Designing a helical minibinder against bacterial holo-[acyl-carrier-protein] synthase

The site on this bacterial holo-[acyl-carrier-protein] synthase posed a problem of mixed chemistry. It consisted mostly of beta strands, where greasy side chains lay beside polar and charged ones, so a binder had to cover nonpolar surface without leaving polar groups stranded. Nothing here was made or tested in a lab, and all structures and binding effects are computed predictions.

The target sequence: MMKQLGVDIVAVARIRTLGERYGERFLNRVYSASELSTCDRPDRWQCLAGRWAAKEAVIKLLPSRDLPTLREVEIAPGPEGAPIAVIRGTPWFNCSLSISHERDYAVAVAMVIQGEYGSMYESGDS

The starting binder, 78 residues long: NPEDDAKLAELKENASPTTVKIREVKILVDNEEYQKAYDAIKALVKKAKKPKFKKMAKKMAKVIKTLAKQQKAEEAAQ

Predicted structure:
């Protein structure tokens, strides 16, 4: 059964500890080069925790069969800079993403907009 | 459920009230208590101070309202 709302909350310290302990091995298993570049800023661990939370929130919307890995769900800039999920290279424009962070926690919500289900799961001729 | 209670207690101690409320709403949605979830998220829309959290709460409210309406319609049709 597909859900319409996925939520994840991630402690920033968890992501920082994993990044500091395992370095690029951890980072490259979870994040694309583009995501790492986007988060190359003073609040890096908050930014990365936000992307982690967003990936998890998106995965919670998906059928429980053949789930993507965190690396396979890329959080990319979409129209007007709003985040979009790209799953195994395919953008999911009908999934609305919202990401916010406080100092210690990142929060992400992934939502499927009602009335657009048909267009969300079918994009053109595919 | 004891695991959800423990996670919520940790957030109440360490995270902002807004983050705690979002987790509470998620739990209600997961339990299909959509009207209660809608009432809770509407309250968050009024109280949230940070613009990004307020925008997040408004989007959640729209989806949850739809879920609550669908549930009522399905119950009325039975």

In the starting model, binder helix 1 and the following loop lay against target I9, E102 and Y105. Helix 2 ran across target L5, V7, I9 and V107, while helix 4 covered the strand from S98 to H101 along with Q4, L5, V107, V109 and M111. Each variant was built on, and compared with, the best design so far, which I call the reference.

The first variant, M to I at position 60 with Q to Y at position 70, was expected to lower affinity sharply. Binder M60 in helix 4 had rested on target L5 and V109, whereas I60 met I9 and V107 in a different binding pose. Position 70, farther along that helix, only grazed the target with either side chain. A beta-branched residue may have fitted poorly where flexible methionine had been, but the two substitutions could not be separated.

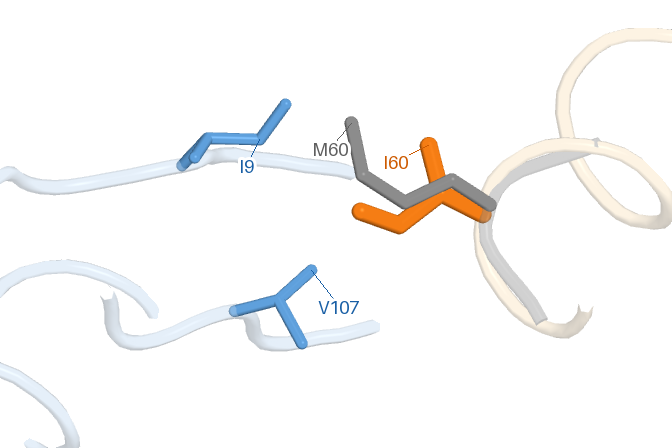
M to I at position 60 near target I9 and V107, with the old binder laid onto the new pose, the old side chain gray, the new one orange and target residues blue. Here and below, any dashes link polar atoms that lie close in one sampled model; only those that persist from model to model count as bonds in the text.

L to K at position 11 with F to Y at position 53 was predicted to be strongly unfavorable. Binder L11 in helix 1 had sat against target I9 and Y105, and K11 found no lasting partner. In helix 4, Y53 kept the contacts of F53 with target S100 and V107, and exchanged H101 for a hydrogen bond to E102. Binder D30 also gained a salt bridge to target K60. The new polar contacts apparently did not make up for putting a charge on a nonpolar patch.

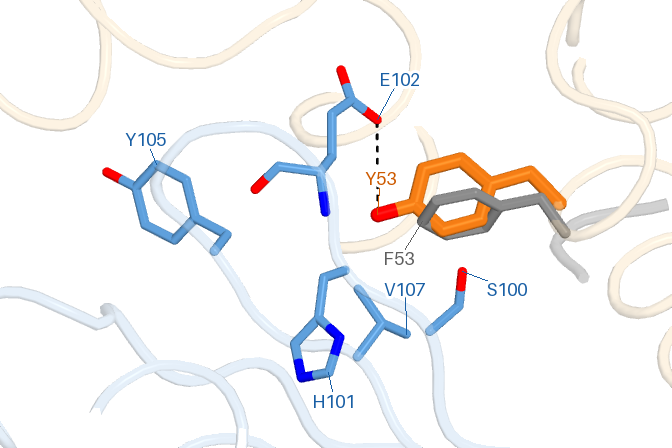
F to Y at position 53, with target S100, H101, E102, Y105 and V107.

For T to V at position 19, the computed outcome was an improvement. Binder T19 in helix 2 had touched target I9 and V107 and hydrogen bonded to E102. V19 gave up that bond and packed against all three. Valine is nearly threonine's shape, with a methyl replacing the hydroxyl, so this spot probably valued nonpolar cover above the hydrogen bond. This variant became the reference.

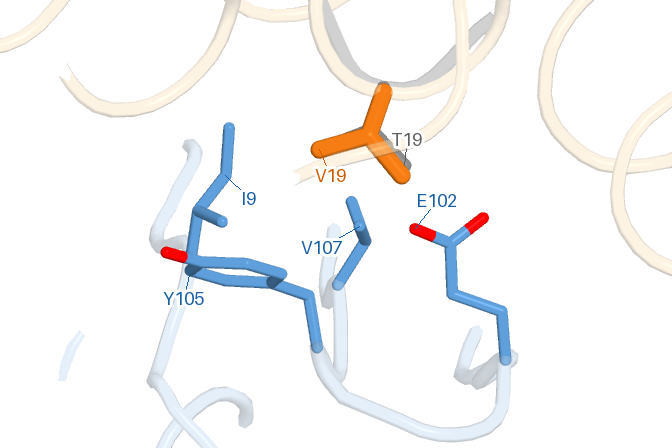
T to V at position 19, with target I9, E102, Y105 and V107.

With A to N at position 15 and M to I at position 60, predicted affinity went down steeply. Binder A15, in the loop after helix 1, had nestled against target Y105, and the larger, polar N15 did not. I60 still touched target V109, as M60 had in this reference, but the pose shifted and binder L11 and N14 also came off Y105. Either substitution could have been responsible.

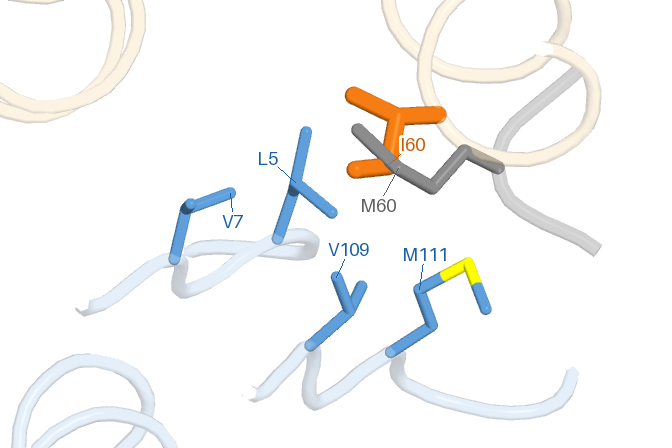
M to I at position 60, with target L5, V7, V109 and M111.

Under A to V at position 68, modelled binding was essentially unaffected. Neither side chain at this helix 4 position made persistent contact with the target, so the extra nonpolar bulk presumably had nothing to cover. The substitution was not kept.

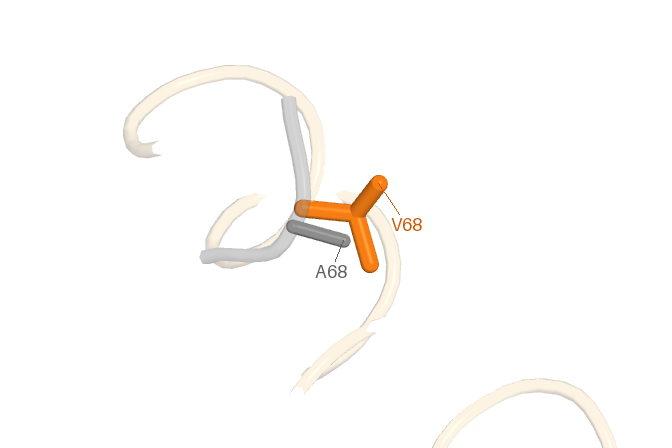
A to V at position 68, with no target residue close enough to draw.

Against the reference, L to R at position 11 with K to M at position 26 was predicted to bind far worse. Binder R11 lost leucine's hold on target I9 and Y105. In helix 2, K26 had lain on target V7, near the like charge of target K60. M26 removed that charge and touched V7 and D8. Yet the pose shifted, taking binder N14 and A15 off Y105 and breaking the backbone hydrogen bond from binder S16 to target E102. Any electrostatic relief was apparently outweighed.

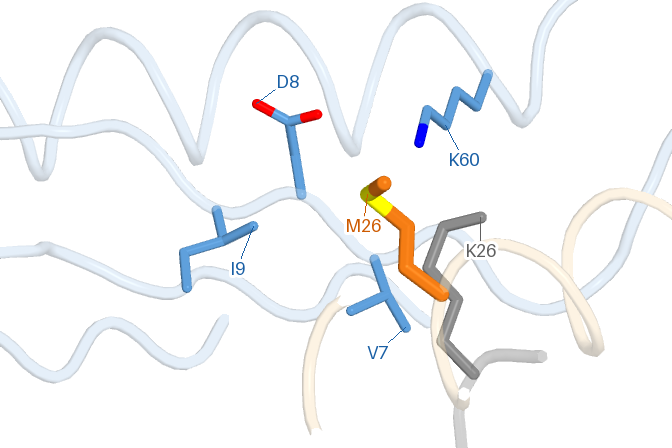
K to M at position 26, with target V7, D8, I9 and K60.

R to F at position 23 with Y to L at position 38 was expected to raise affinity. Binder position 23 in helix 2 leaned on target I9 before and after, but now offered an uncharged ring, a natural partner for isoleucine. Position 38 in helix 3 stayed out of the interface. That made F23 the likelier contributor, although an effect of L38 on the binder's own fold could not be excluded. Both were carried into the new reference.

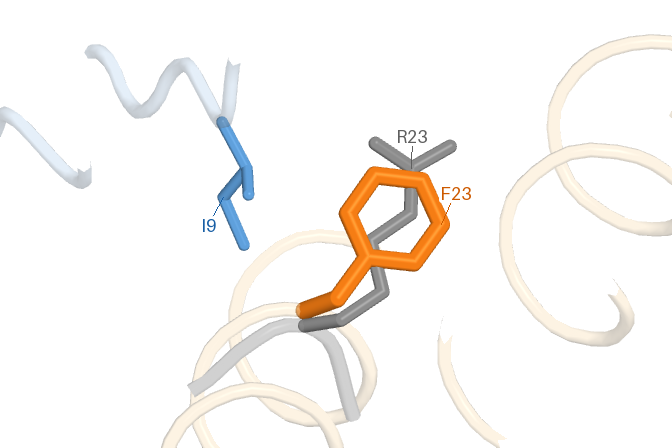
R to F at position 23, with target I9.

K to V at position 50 had no appreciable predicted effect. Binder K50, in the loop before helix 4, had only brushed target E102, and V50 made no regular contact. The opposite charges looked complementary, but so faint an encounter seemed to be worth little. The reference stood.

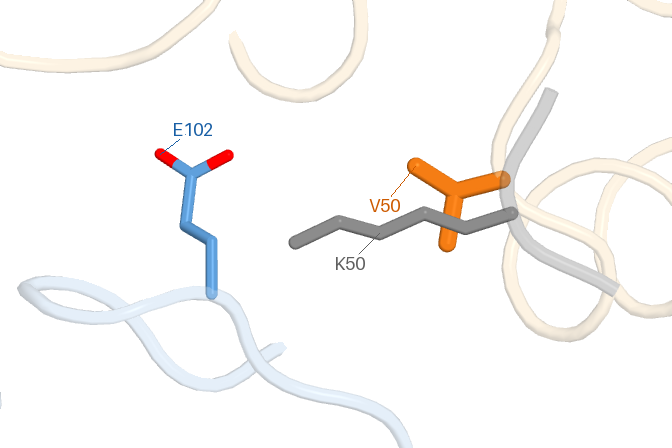
K to V at position 50, with target E102.

The modelled result of K to R at position 50 with V to E at position 63 was a loss. Binder R50 stayed at the fringe, near target H101 and E102. In helix 4, V63 had packed against target Q4 and M111. E63 kept M111, left Q4, reached I113 and Q114, and hydrogen bonded to the Q114 backbone. Since position 50 had tolerated valine, I suspected the cost of drawing a carboxylate out of water beside nonpolar residues, though neither substitution was tried alone.

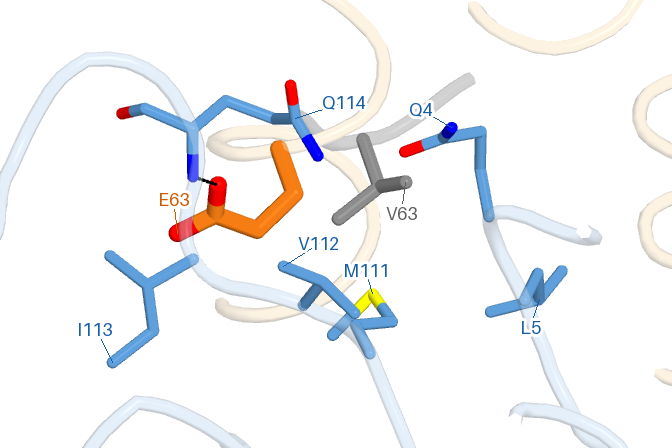
V to E at position 63, with target Q4, L5, M111, V112, I113 and Q114.

Predicted affinity for the variant with K to N at position 7 and F to L at position 53 fell a long way. In this reference, binder K7 in helix 1 hydrogen bonded to the backbone of target I9, a contact the shorter N7 lacked. Binder F53 had spanned target S100, H101 and V107, while L53 touched only E102. The hydrogen bond from binder E10 to target Y105 and the backbone bond from binder S16 to target E102 also went. Lost reach and lost aromatic surface were both plausible causes.

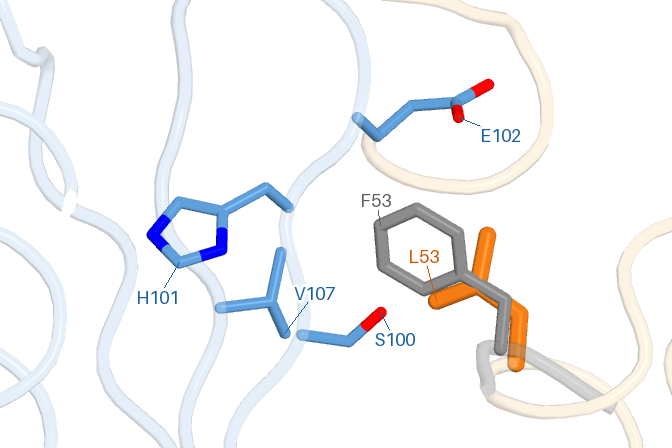
F to L at position 53, with target S100, H101, E102 and V107.

With K to Q at both positions 52 and 59, computed binding was about unchanged. Both sat in binder helix 4, where position 52 remained marginal, near target S100. Q59 preserved the lysine's packing on target M111 and added a hydrogen bond to S98. Neither positive charge appeared essential, and the new bond may only have replaced one to water. Neither substitution was retained.

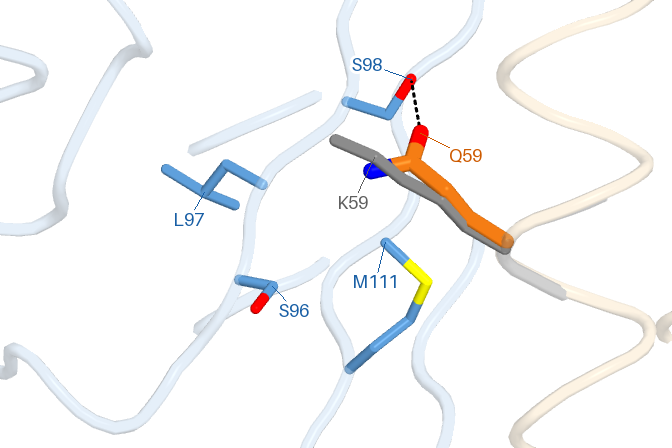
K to Q at position 59, with target S96, L97, S98 and M111.

Compared with the reference, L to I at position 11 with K to V at position 26 bound far worse in the prediction. Binder I11 kept target I9 but lost Y105, as did the hydrogen bond from binder E10. V26 still touched target V7, without the repulsion from target K60. Isoleucine is as greasy as leucine, so shape may have mattered at position 11, though valine at 26 could have shared the blame.

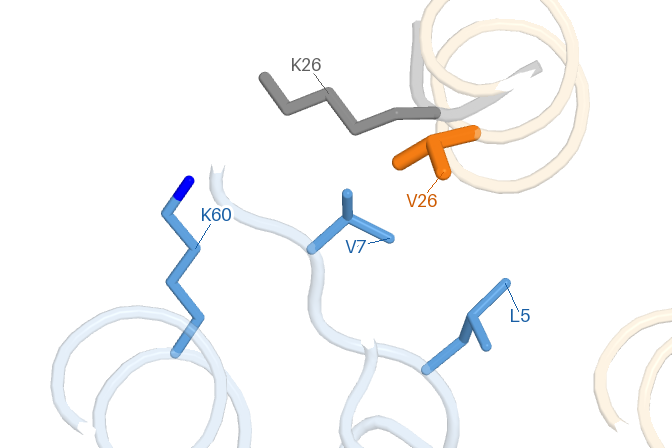
K to V at position 26, with target L5, V7 and K60.

L to V at position 11 with K to R at position 26 was expected to reduce affinity greatly. The shorter binder V11 hardly reached target I9 and Y105, while R26 reproduced both the lysine's contact with target V7 and its closeness to K60. Binder K7 gained a salt bridge to target D8, without rescuing the design. With position 26 so little altered, the missing leucine was the more convincing explanation.

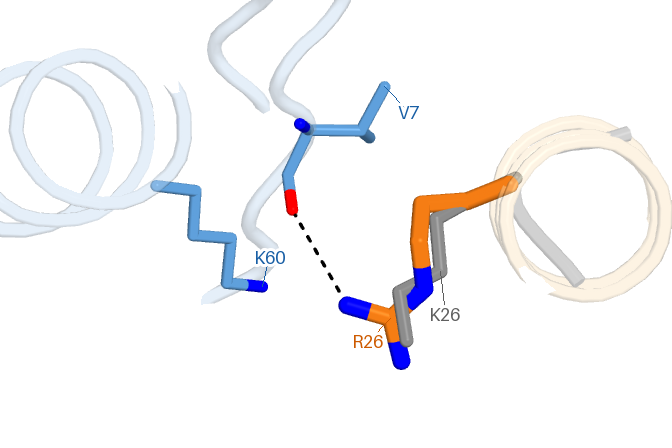
K to R at position 26, with target V7 and K60.

F to Y at position 53, on its own, came out neutral in the prediction and was not adopted. Binder Y53 stayed on target S100 and traded packing on H101 and V107 for a hydrogen bond to E102, seemingly an even exchange. Although the reference had changed since, this pointed to lysine at position 11 as the problem in the earlier pairing with Y53.

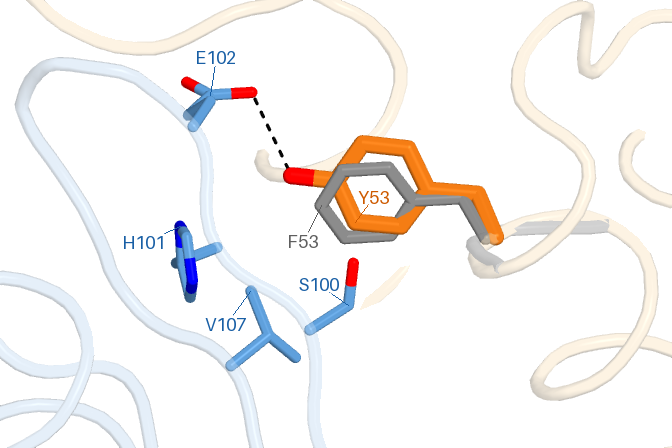
F to Y at position 53, with target S100, H101, E102 and V107.

For F to S at position 23, the predicted outcome was a loss of engagement. Binder F23 had covered target I9, which the small, polar S23 scarcely touched. This single substitution showed that phenylalanine contributed in the model, probably by shielding that isoleucine, and supported its part in the earlier gain.

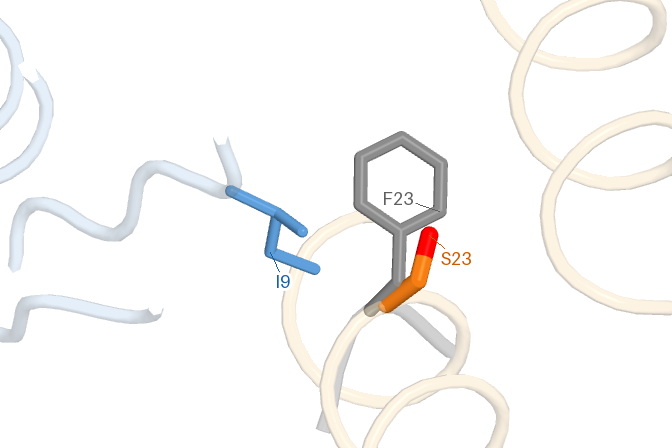
F to S at position 23, with target I9.

With K to A at position 7 and M to A at position 60, predicted affinity dropped heavily. Binder A7 could not make the lysine's hydrogen bond to the target I9 backbone, and A60 only skimmed target V109 and M111. Binder E10 and N14 lost target Y105, and L11 lost I9. Trimming two long side chains seemed to loosen the interface well beyond them, but their separate shares were unknown.

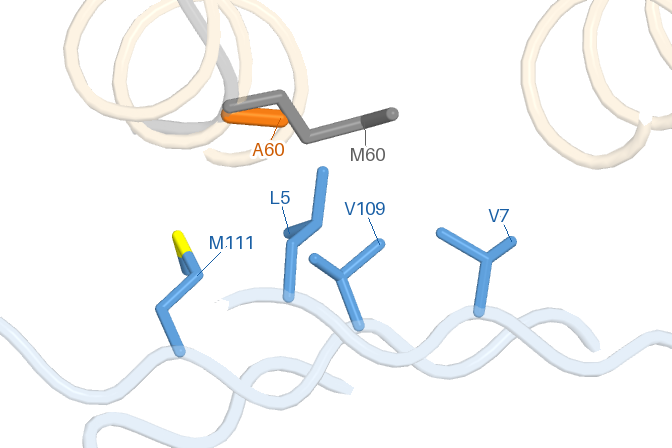
M to A at position 60, with target L5, V7, V109 and M111.

Under S to N at position 16 and V to Y at position 63, modelled binding stayed about level. In the loop, binder N16 kept the backbone hydrogen bond to target E102, with packing in place of serine's side-chain bond. Y63 retained target Q4 and M111 and added hydrogen bonds to the side chain and backbone of Q4. Meanwhile binder K59 left target M111 and binder I64 left target L5, so gains and losses may have cancelled. The reference was unchanged.

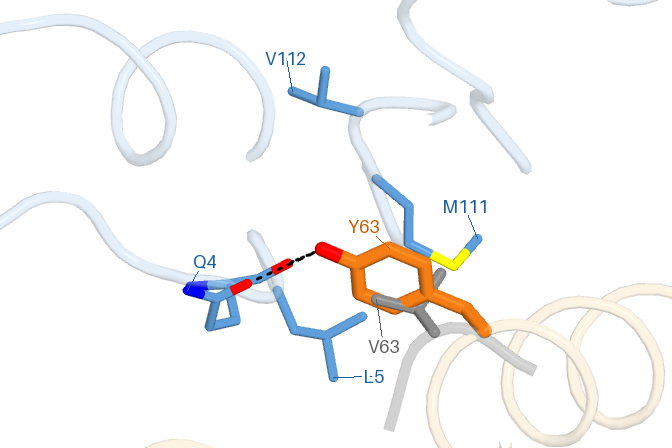
V to Y at position 63, with target Q4, L5, M111 and V112.

The best design overall therefore carried T to V at position 19, R to F at position 23 and Y to L at position 38. It was predicted to bind far better than the starting binder, and its interface was modelled with confidence.

Its sequence: NPEDDAKLAELKENASPTVVKIFEVKILVDNEEYQKALDAIKALVKKAKKPKFKKMAKKMAKVIKTLAKQQKAEEAAQ

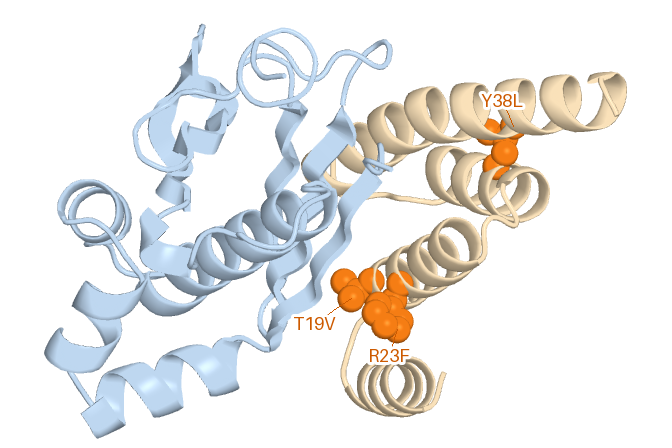
The whole final complex, with the target pale blue, the binder pale orange and side chains that differ from the start as orange spheres.

Taken together, the predictions favored well-fitted nonpolar cover over target I9, Y105 and V107. On the binder, that meant valine over threonine at 19 and a large nonpolar residue such as phenylalanine at 23, the two positions with direct evidence from single substitutions. They also favored an aromatic ring at 53, over target S100, and keeping L11, M60, K7 and A15. Every replacement of those four fared far worse in the models, though always alongside a second substitution. The backbone hydrogen bond from binder position 16 to target E102 and the packing of binder M56 across target S98, I99, V107 and V109 persisted in the best design, but M56 was never varied.

The predictions argued against charged or beta-branched residues at binder position 11, isoleucine or alanine at 60, serine at 23 and, less certainly, leucine at 53 and glutamate at 63, where valine or tyrosine appeared acceptable. Positions 50, 52, 59 and 68 tolerated some change. Removing the like charge at binder position 26 remained an open question, because L11 was always replaced with it. Added hydrogen bonds and salt bridges brought no evident predicted gain, so the models favored preserving the nonpolar contacts first.